# Swapping side chains in a minibinder for ribosomal protein bL9

The target is large ribosomal subunit protein bL9 from Shewanella piezotolerans.

Target sequence: MNVILLDKIANLGNLGDQVSVKAGYARNFLLPQGKAVVANAANTEVFEARRAELEAKLAEELAAASARAEKITALEAVVIASKAGDEGKLFGSIGNRDVADAVTAAGVELAKSEVRLPLGALRNTGDFEVEVQLHTEVKAIVKLSVVAED

Starting binder: SRSPEERALRRLIRRFRRIARRYKGGRRFRRAIIRLARRARKLNRRFLKDAKFQQFINMLERIAKSDRKKARRYLRLARRLMKYYFRERRRRRQ

Modelled complex:
Amino acid sequence: MNVILLDKIANLGNLGDQVSVKAGYARNFLLPQGKAVVANAANTEVFEARRAELEAKLAEELAAASARAEKITALEAVVIASKAGDEGKLFGSIGNRDVADAVTAAGVELAKSEVRLPLGALRNTGDFEVEVQLHTEVKAIVKLSVVAED
Amino acid sequence: SRSPEERALRRLIRRFRRIARRYKGGRRFRRAIIRLARRARKLNRRFLKDAKFQQFINMLERIAKSDRKKARRYLRLARRLMKYYFRERRRRRQ
């Protein structure tokens, strides 16, 4: 199935590219989420009429994400105080929402969906570098300090 | 013999704890948090000049702008940060 991309999609292409993809991928992901349209004459004409608008929107989104990444990189270590027992083991855990809330409270908006914890929730005190994905092309590192509240 | 600034910090902490205990959301709570944040900002600018205390101030401001669900989560973070900050401040001054 040939589609016209309405956004940059990793490992697939850029805005305006016509690409061939498996039909299931297009019907279940790209088309329903508005990330592409079927590549036909009518849709090509509609896309070209709106191309400058789409390009400007995507550029604006990238610039906003890059600016947010710079603010995150500039943050001093974000402190999360939590209840801890012996040897720094937390009574609970610190998940994506907790990290997002702490960074947002520190002054930079961050959604839990943007937080990457590949080894799962944090269960000990310590210093951590937590990766966040702010945009398809934009990542940043949050310096996180988990401390005992007691 | 505590300084006027230390007394102001202790009053701010007590006021924060009182507001946090009686959390129900709403306009009155929001106004109380905003007033507290203003006091905290003034104290930090003039006396503490501390980044962790600035994080606490940012949390207060965020609480004032948030719906009840987010405000409750941020309030929990703020209470824990305050407990840690005050303990660490006392330890460093000994």

Every structure and binding outcome here comes from prediction, and none has been measured.

## Arg2 to Leu, Ala51 to Pro, Lys83 to Arg, Tyr84 to Trp

Are these binder swaps neutral for binding?

Result: No, they are predicted to help, and this mutant becomes the working design.

Trp84 covers the target's Val79 and Val147 as tyrosine did, and its larger ring may suit that hydrophobic patch. Arg83 preserves a salt bridge to the target's Glu149, while Pro51 rests against the target's Glu76, which alanine only grazed. Position 2 stays off the interface. This mutant alone cannot tell us which swap matters.

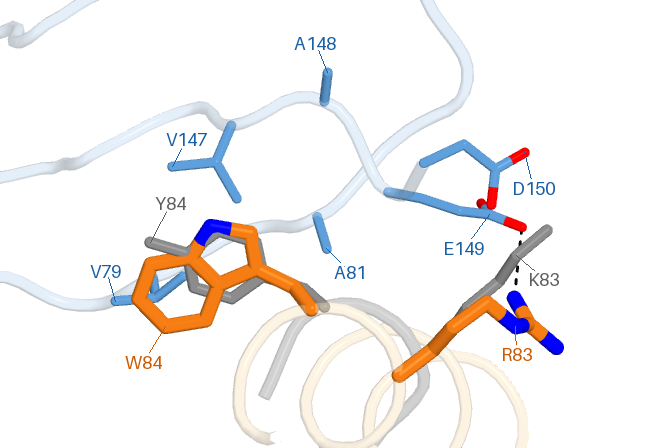
Tyr84 to Trp and Lys83 to Arg near the target's Val79, Val147 and Glu149, with old side chains gray, new ones orange and target residues blue. Each close-up shows one of several predicted models, with close polar atoms joined by dashes; the description keeps to bonds found in a majority of the models.

## Pro51 to Arg, Arg62 to Leu, Leu81 to Ala, Trp84 to Phe

Should this mutant bind worse than the working design?

Result: Yes, far worse in the prediction, so it is dropped.

The binder can no longer be placed reliably. The swaps shrink two side chains that lay against the target's Val79, remove a salt bridge to its Glu109 and replace the proline beside its Glu76. Lost hydrophobic packing is one plausible cause.

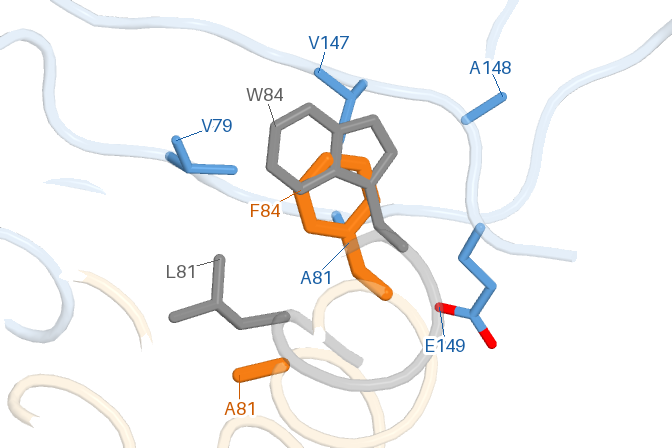
Trp84 to Phe and Leu81 to Ala, with the target's Val79, Ala81 and Val147.

## Trp84 to Tyr

Would restoring tyrosine help or hurt?

Result: It hurts predicted binding, so Trp84 stays.

Tryptophan touches both Val79 and Val147 on the target's strands, whereas tyrosine here reaches only Val147. This lone swap shows that position 84 matters, probably because the broader, less polar indole ring covers the valines better.

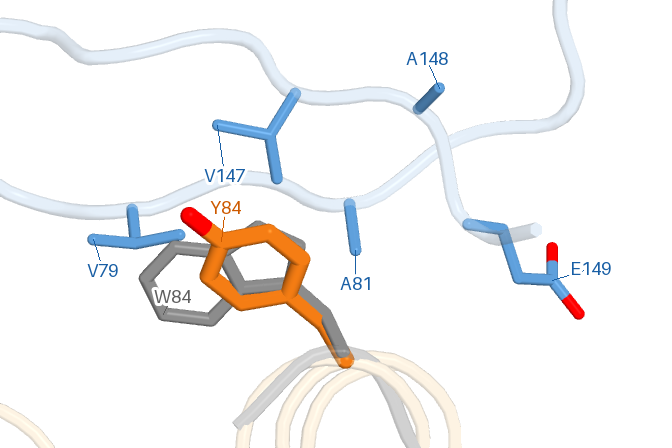
Trp84 to Tyr beside the target's Val79 and Val147.

## Arg68 to Ala, Leu77 to Met, Met82 to Leu

Is this a neutral change for binding?

Result: Not quite. It is predicted to be slightly beneficial, and all three swaps join the working design.

Leu77 lay against Asp101 on a target helix, and the longer, flexible methionine also reaches the neighboring Ala102. The binder's Gln55 and Asn58 settle against the target's Ala105, though some other contacts go. Positions 68 and 82 make no lasting contact, but their contribution cannot be ruled out.

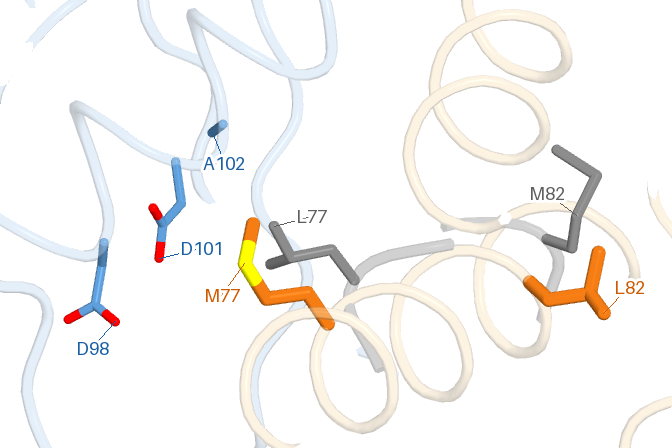
Leu77 to Met and Met82 to Leu, with the target's Asp98, Asp101 and Ala102.

## Arg45 to Asn, Trp84 to Tyr

Should we expect weaker binding from this pair?

Result: Yes, predicted binding is far weaker, and neither swap is kept.

Position 45 has no stable contact before or after. Tyr84 this time touches both target valines plus the target's Ala81, while the binder's Arg83 loses a salt bridge to the target's Asp150. The direction matches the lone tyrosine swap, but the contacts don't readily explain the size.

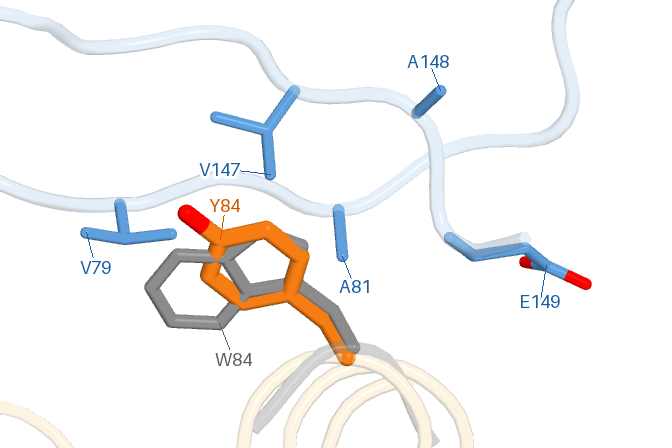
Trp84 to Tyr, with the target's Val79, Ala81 and Val147.

## Pro51 to Asn, Arg73 to Gln, Arg87 to Met

Would these swaps help or hurt the interaction?

Result: They are predicted to hurt badly, so the working design stands.

Asn51 gains a hydrogen bond to the target's Glu76. However, Gln73 offers only a hydrogen bond to the target's Asp101 where arginine made a salt bridge, and Met87 loses the hydrogen bond to the target's Ala148 backbone. Removing two positive charges beside acidic target residues may outweigh the gain.

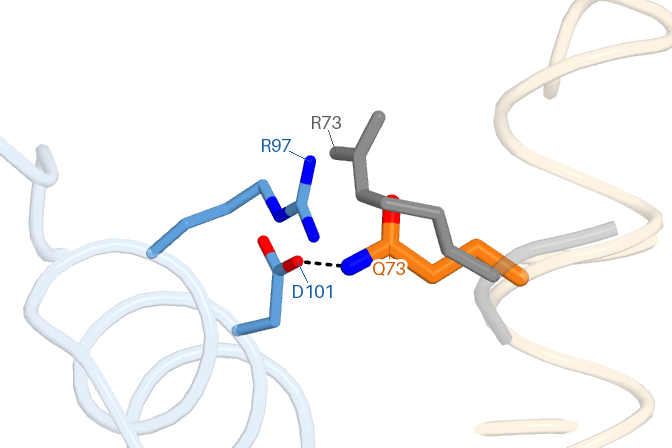
Arg73 to Gln beside the target's Arg97 and Asp101.

## Asn58 to Ser, Arg62 to Tyr, Trp84 to Tyr

Is this combination neutral?

Result: No, it is detrimental to modelled binding and is set aside.

Ser58 gives up asparagine's hydrogen bond to the target's Ala105 backbone. Tyr62 still leans on the target's Thr104 but cannot form the salt bridge to its Glu109, and Tyr84 loses the target's Val79. Since Tyr84 is unfavorable alone, the other swaps need not be to blame.

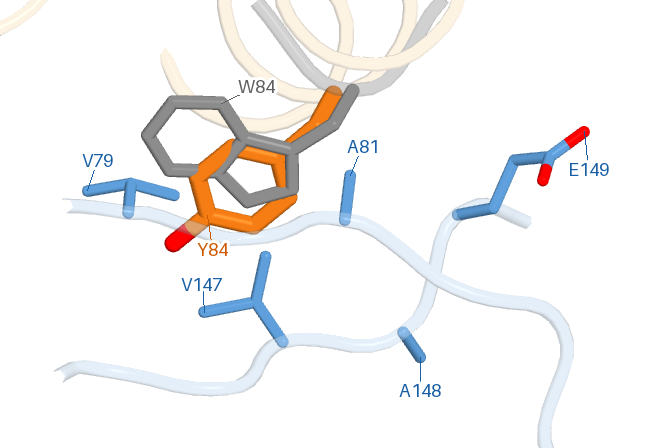
Trp84 to Tyr near the target's Val79, Val147 and Glu149.

## Phe86 to Tyr

Should this mutant bind less well than the working design?

Result: No, it is expected to bind slightly better, and Tyr86 is carried forward.

The swap adds a hydroxyl, but neither ring holds a contact with the target. Elsewhere, the binder's Pro51 meets the target's Glu76, and the binder's Arg80 approaches the target's similarly charged Lys83. These shifts offer no clear explanation.

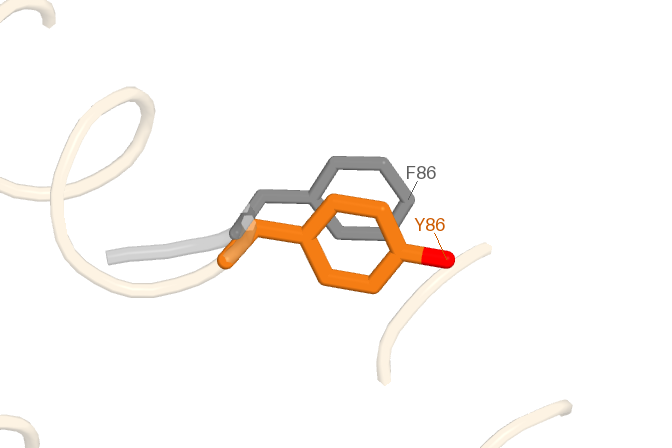
Phe86 to Tyr, with no target residue near enough to draw.

## Leu81 to Phe

Would an aromatic ring here help or hurt?

Result: It helps slightly in the prediction, so Phe81 enters the working design.

Both side chains reach from the binder's fourth helix to the target's Val79. Phenylalanine presumably offers the valine more nonpolar surface. The gain comes even though the binder's Gln55 loses its hydrogen bond to that valine's backbone.

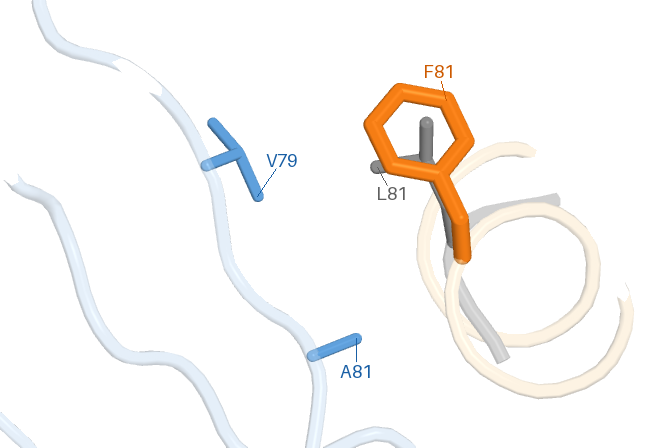
Leu81 to Phe beside the target's Val79 and Ala81.

## Arg62 to Asp, Arg73 to Leu

Do these swaps leave binding unchanged?

Result: No, the predicted loss is large, and the mutant is discarded.

Arg62 and Arg73 formed salt bridges with the target's Glu109 and Asp101, respectively, and neither replacement can do so. That may contribute, but the mutant's placement is too uncertain for its new contacts to be read.

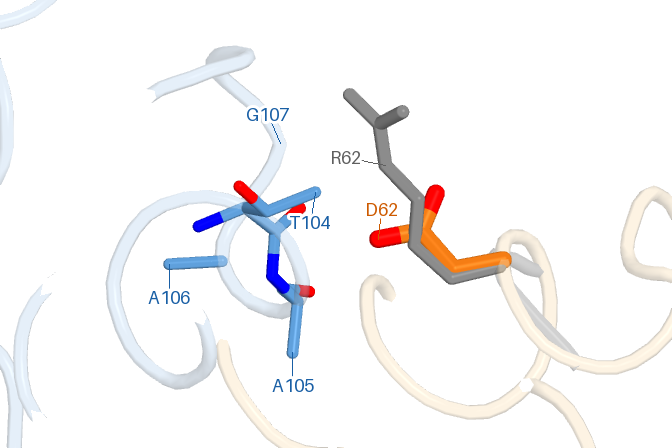
Arg62 to Asp, with the old binder overlaid on the new pose and the target's Thr104, Ala105, Ala106 and Gly107.

## Ala8 to Glu, Arg62 to Gln, Tyr74 to Ile

Should this trio weaken binding?

Result: No, predicted binding is about the same, and the working design stays as it is.

Position 8 is off the interface, and Ile74 touches the target's Asp101 as tyrosine did. Gln62 remains against the target's Thr104 without the salt bridge to its Glu109, which suggests that this bridge is dispensable.

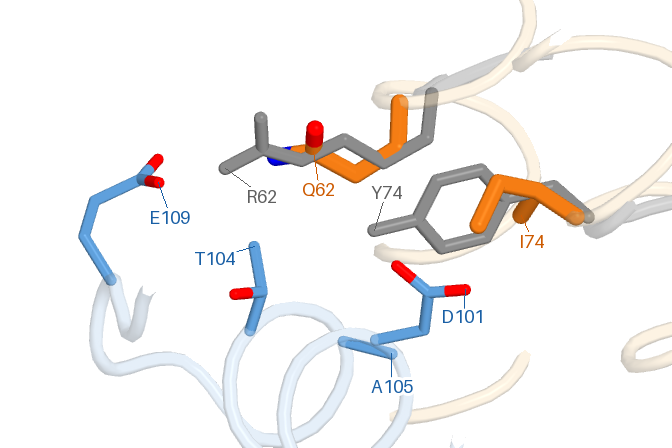
Arg62 to Gln and Tyr74 to Ile, with the target's Asp101, Thr104 and Glu109.

## Arg93 to Asn

Would this swap help or hurt?

Result: Neither, really, according to the prediction, and it is not adopted.

Position 93 sits near the binder's C-terminus, where neither residue engages the target. Contacts shift around the target's Glu149 and Asp150 with no apparent net effect.

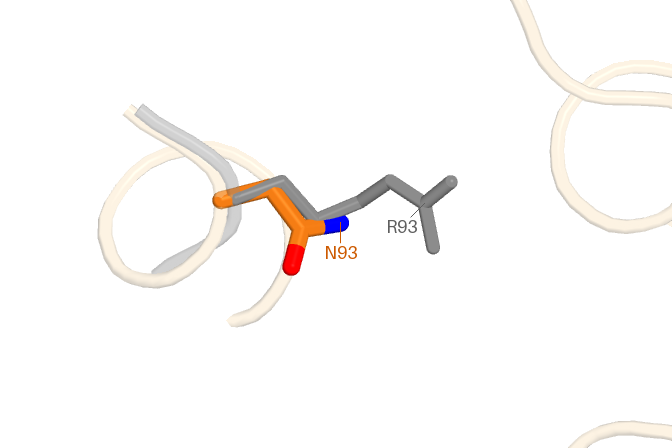
Arg93 to Asn, with no target residue within drawing range.

## Arg62 to Glu, Arg72 to Gln

Is this pair neutral as far as binding goes?

Result: No, it is predicted to be beneficial, and both swaps are kept.

Glu62 loses arginine's contact with the target's Thr104 and replaces the salt bridge to its Glu109 with a pairing of like charges, normally a penalty. Position 72 has no lasting contact either way. The binder's Tyr74 does gain a hydrogen bond to the target's Asp101 backbone, but the contacts leave the improvement largely unexplained, and neither swap can claim it alone.

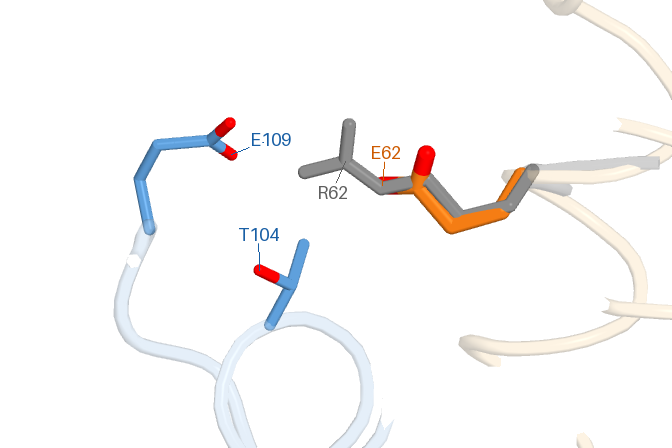
Arg62 to Glu beside the target's Thr104 and Glu109.

## Lys52 to Trp, Gln55 to Ile, Met77 to Tyr

Should this mutant bind worse than the working design?

Result: Yes, it is predicted to bind far worse, so the swaps are left behind.

Lys52 hydrogen-bonded to the target's Ala77 backbone and lay across its Val79. Gln55 touched the target's Ala106, and Met77 its Asp101 and Ala102. Bulky or branched replacements may fit poorly where flexible chains sat, though no dependable binding arrangement emerges to confirm it.

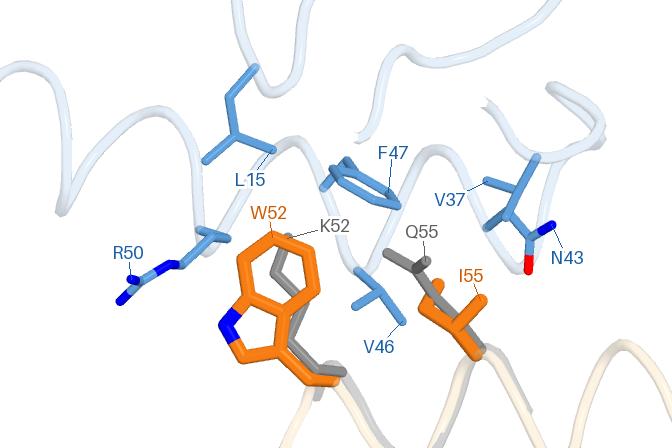
Gln55 to Ile and Lys52 to Trp, with the old binder overlaid on the new pose and the target's Leu15, Val37, Val46 and Phe47.

## What this target wants from a binder

The best design overall is the one that adds Glu62 and Gln72, and it is predicted to bind far better than the start, with a confidently modelled interface. It also carries Leu2, Pro51, Ala68, Met77, Phe81, Leu82, Arg83, Trp84 and Tyr86.

Final binder: SLSPEERALRRLIRRFRRIARRYKGGRRFRRAIIRLARRARKLNRRFLKDPKFQQFINMLEEIAKSDAKKAQRYLRMARRFLRWYYRERRRRRQ

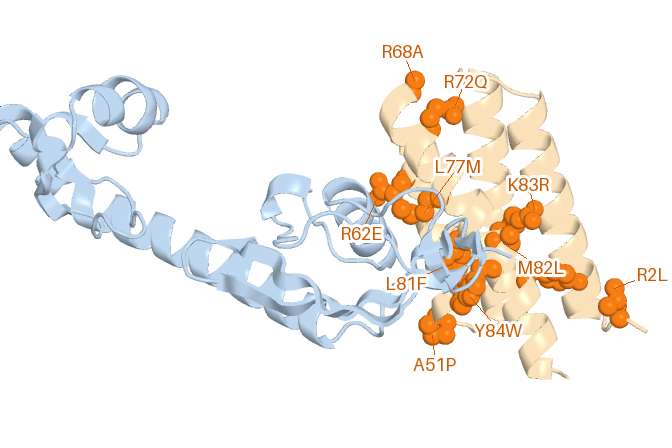
The final complex, with the target pale blue, the binder pale orange and side chains that differ from the start as orange spheres.

The binder's third and fourth helices carry the interface. The predictions favor large hydrophobic rings over the target's Val79 and Val147: tryptophan at 84 and, by a smaller margin, phenylalanine at 81. Both preferences rest on single swaps.

Around that patch, the favored design pairs Arg73 with the target's Asp101, and sets Arg80, Arg83 and Arg87 along the target's acidic tail. Lys52, Asn58 and Tyr74 hydrogen-bond to the target's backbone, while flexible Met77 lies against its helix. These roles are less certain, since none is tested alone. Position 62 does not appear to need a positive charge.

The predictions argue against tyrosine at 84. More tentatively, since those swaps come in groups, they discourage shrinking position 81, removing Arg73 or Arg87, and placing bulky or branched residues at 52, 55 and 77 together.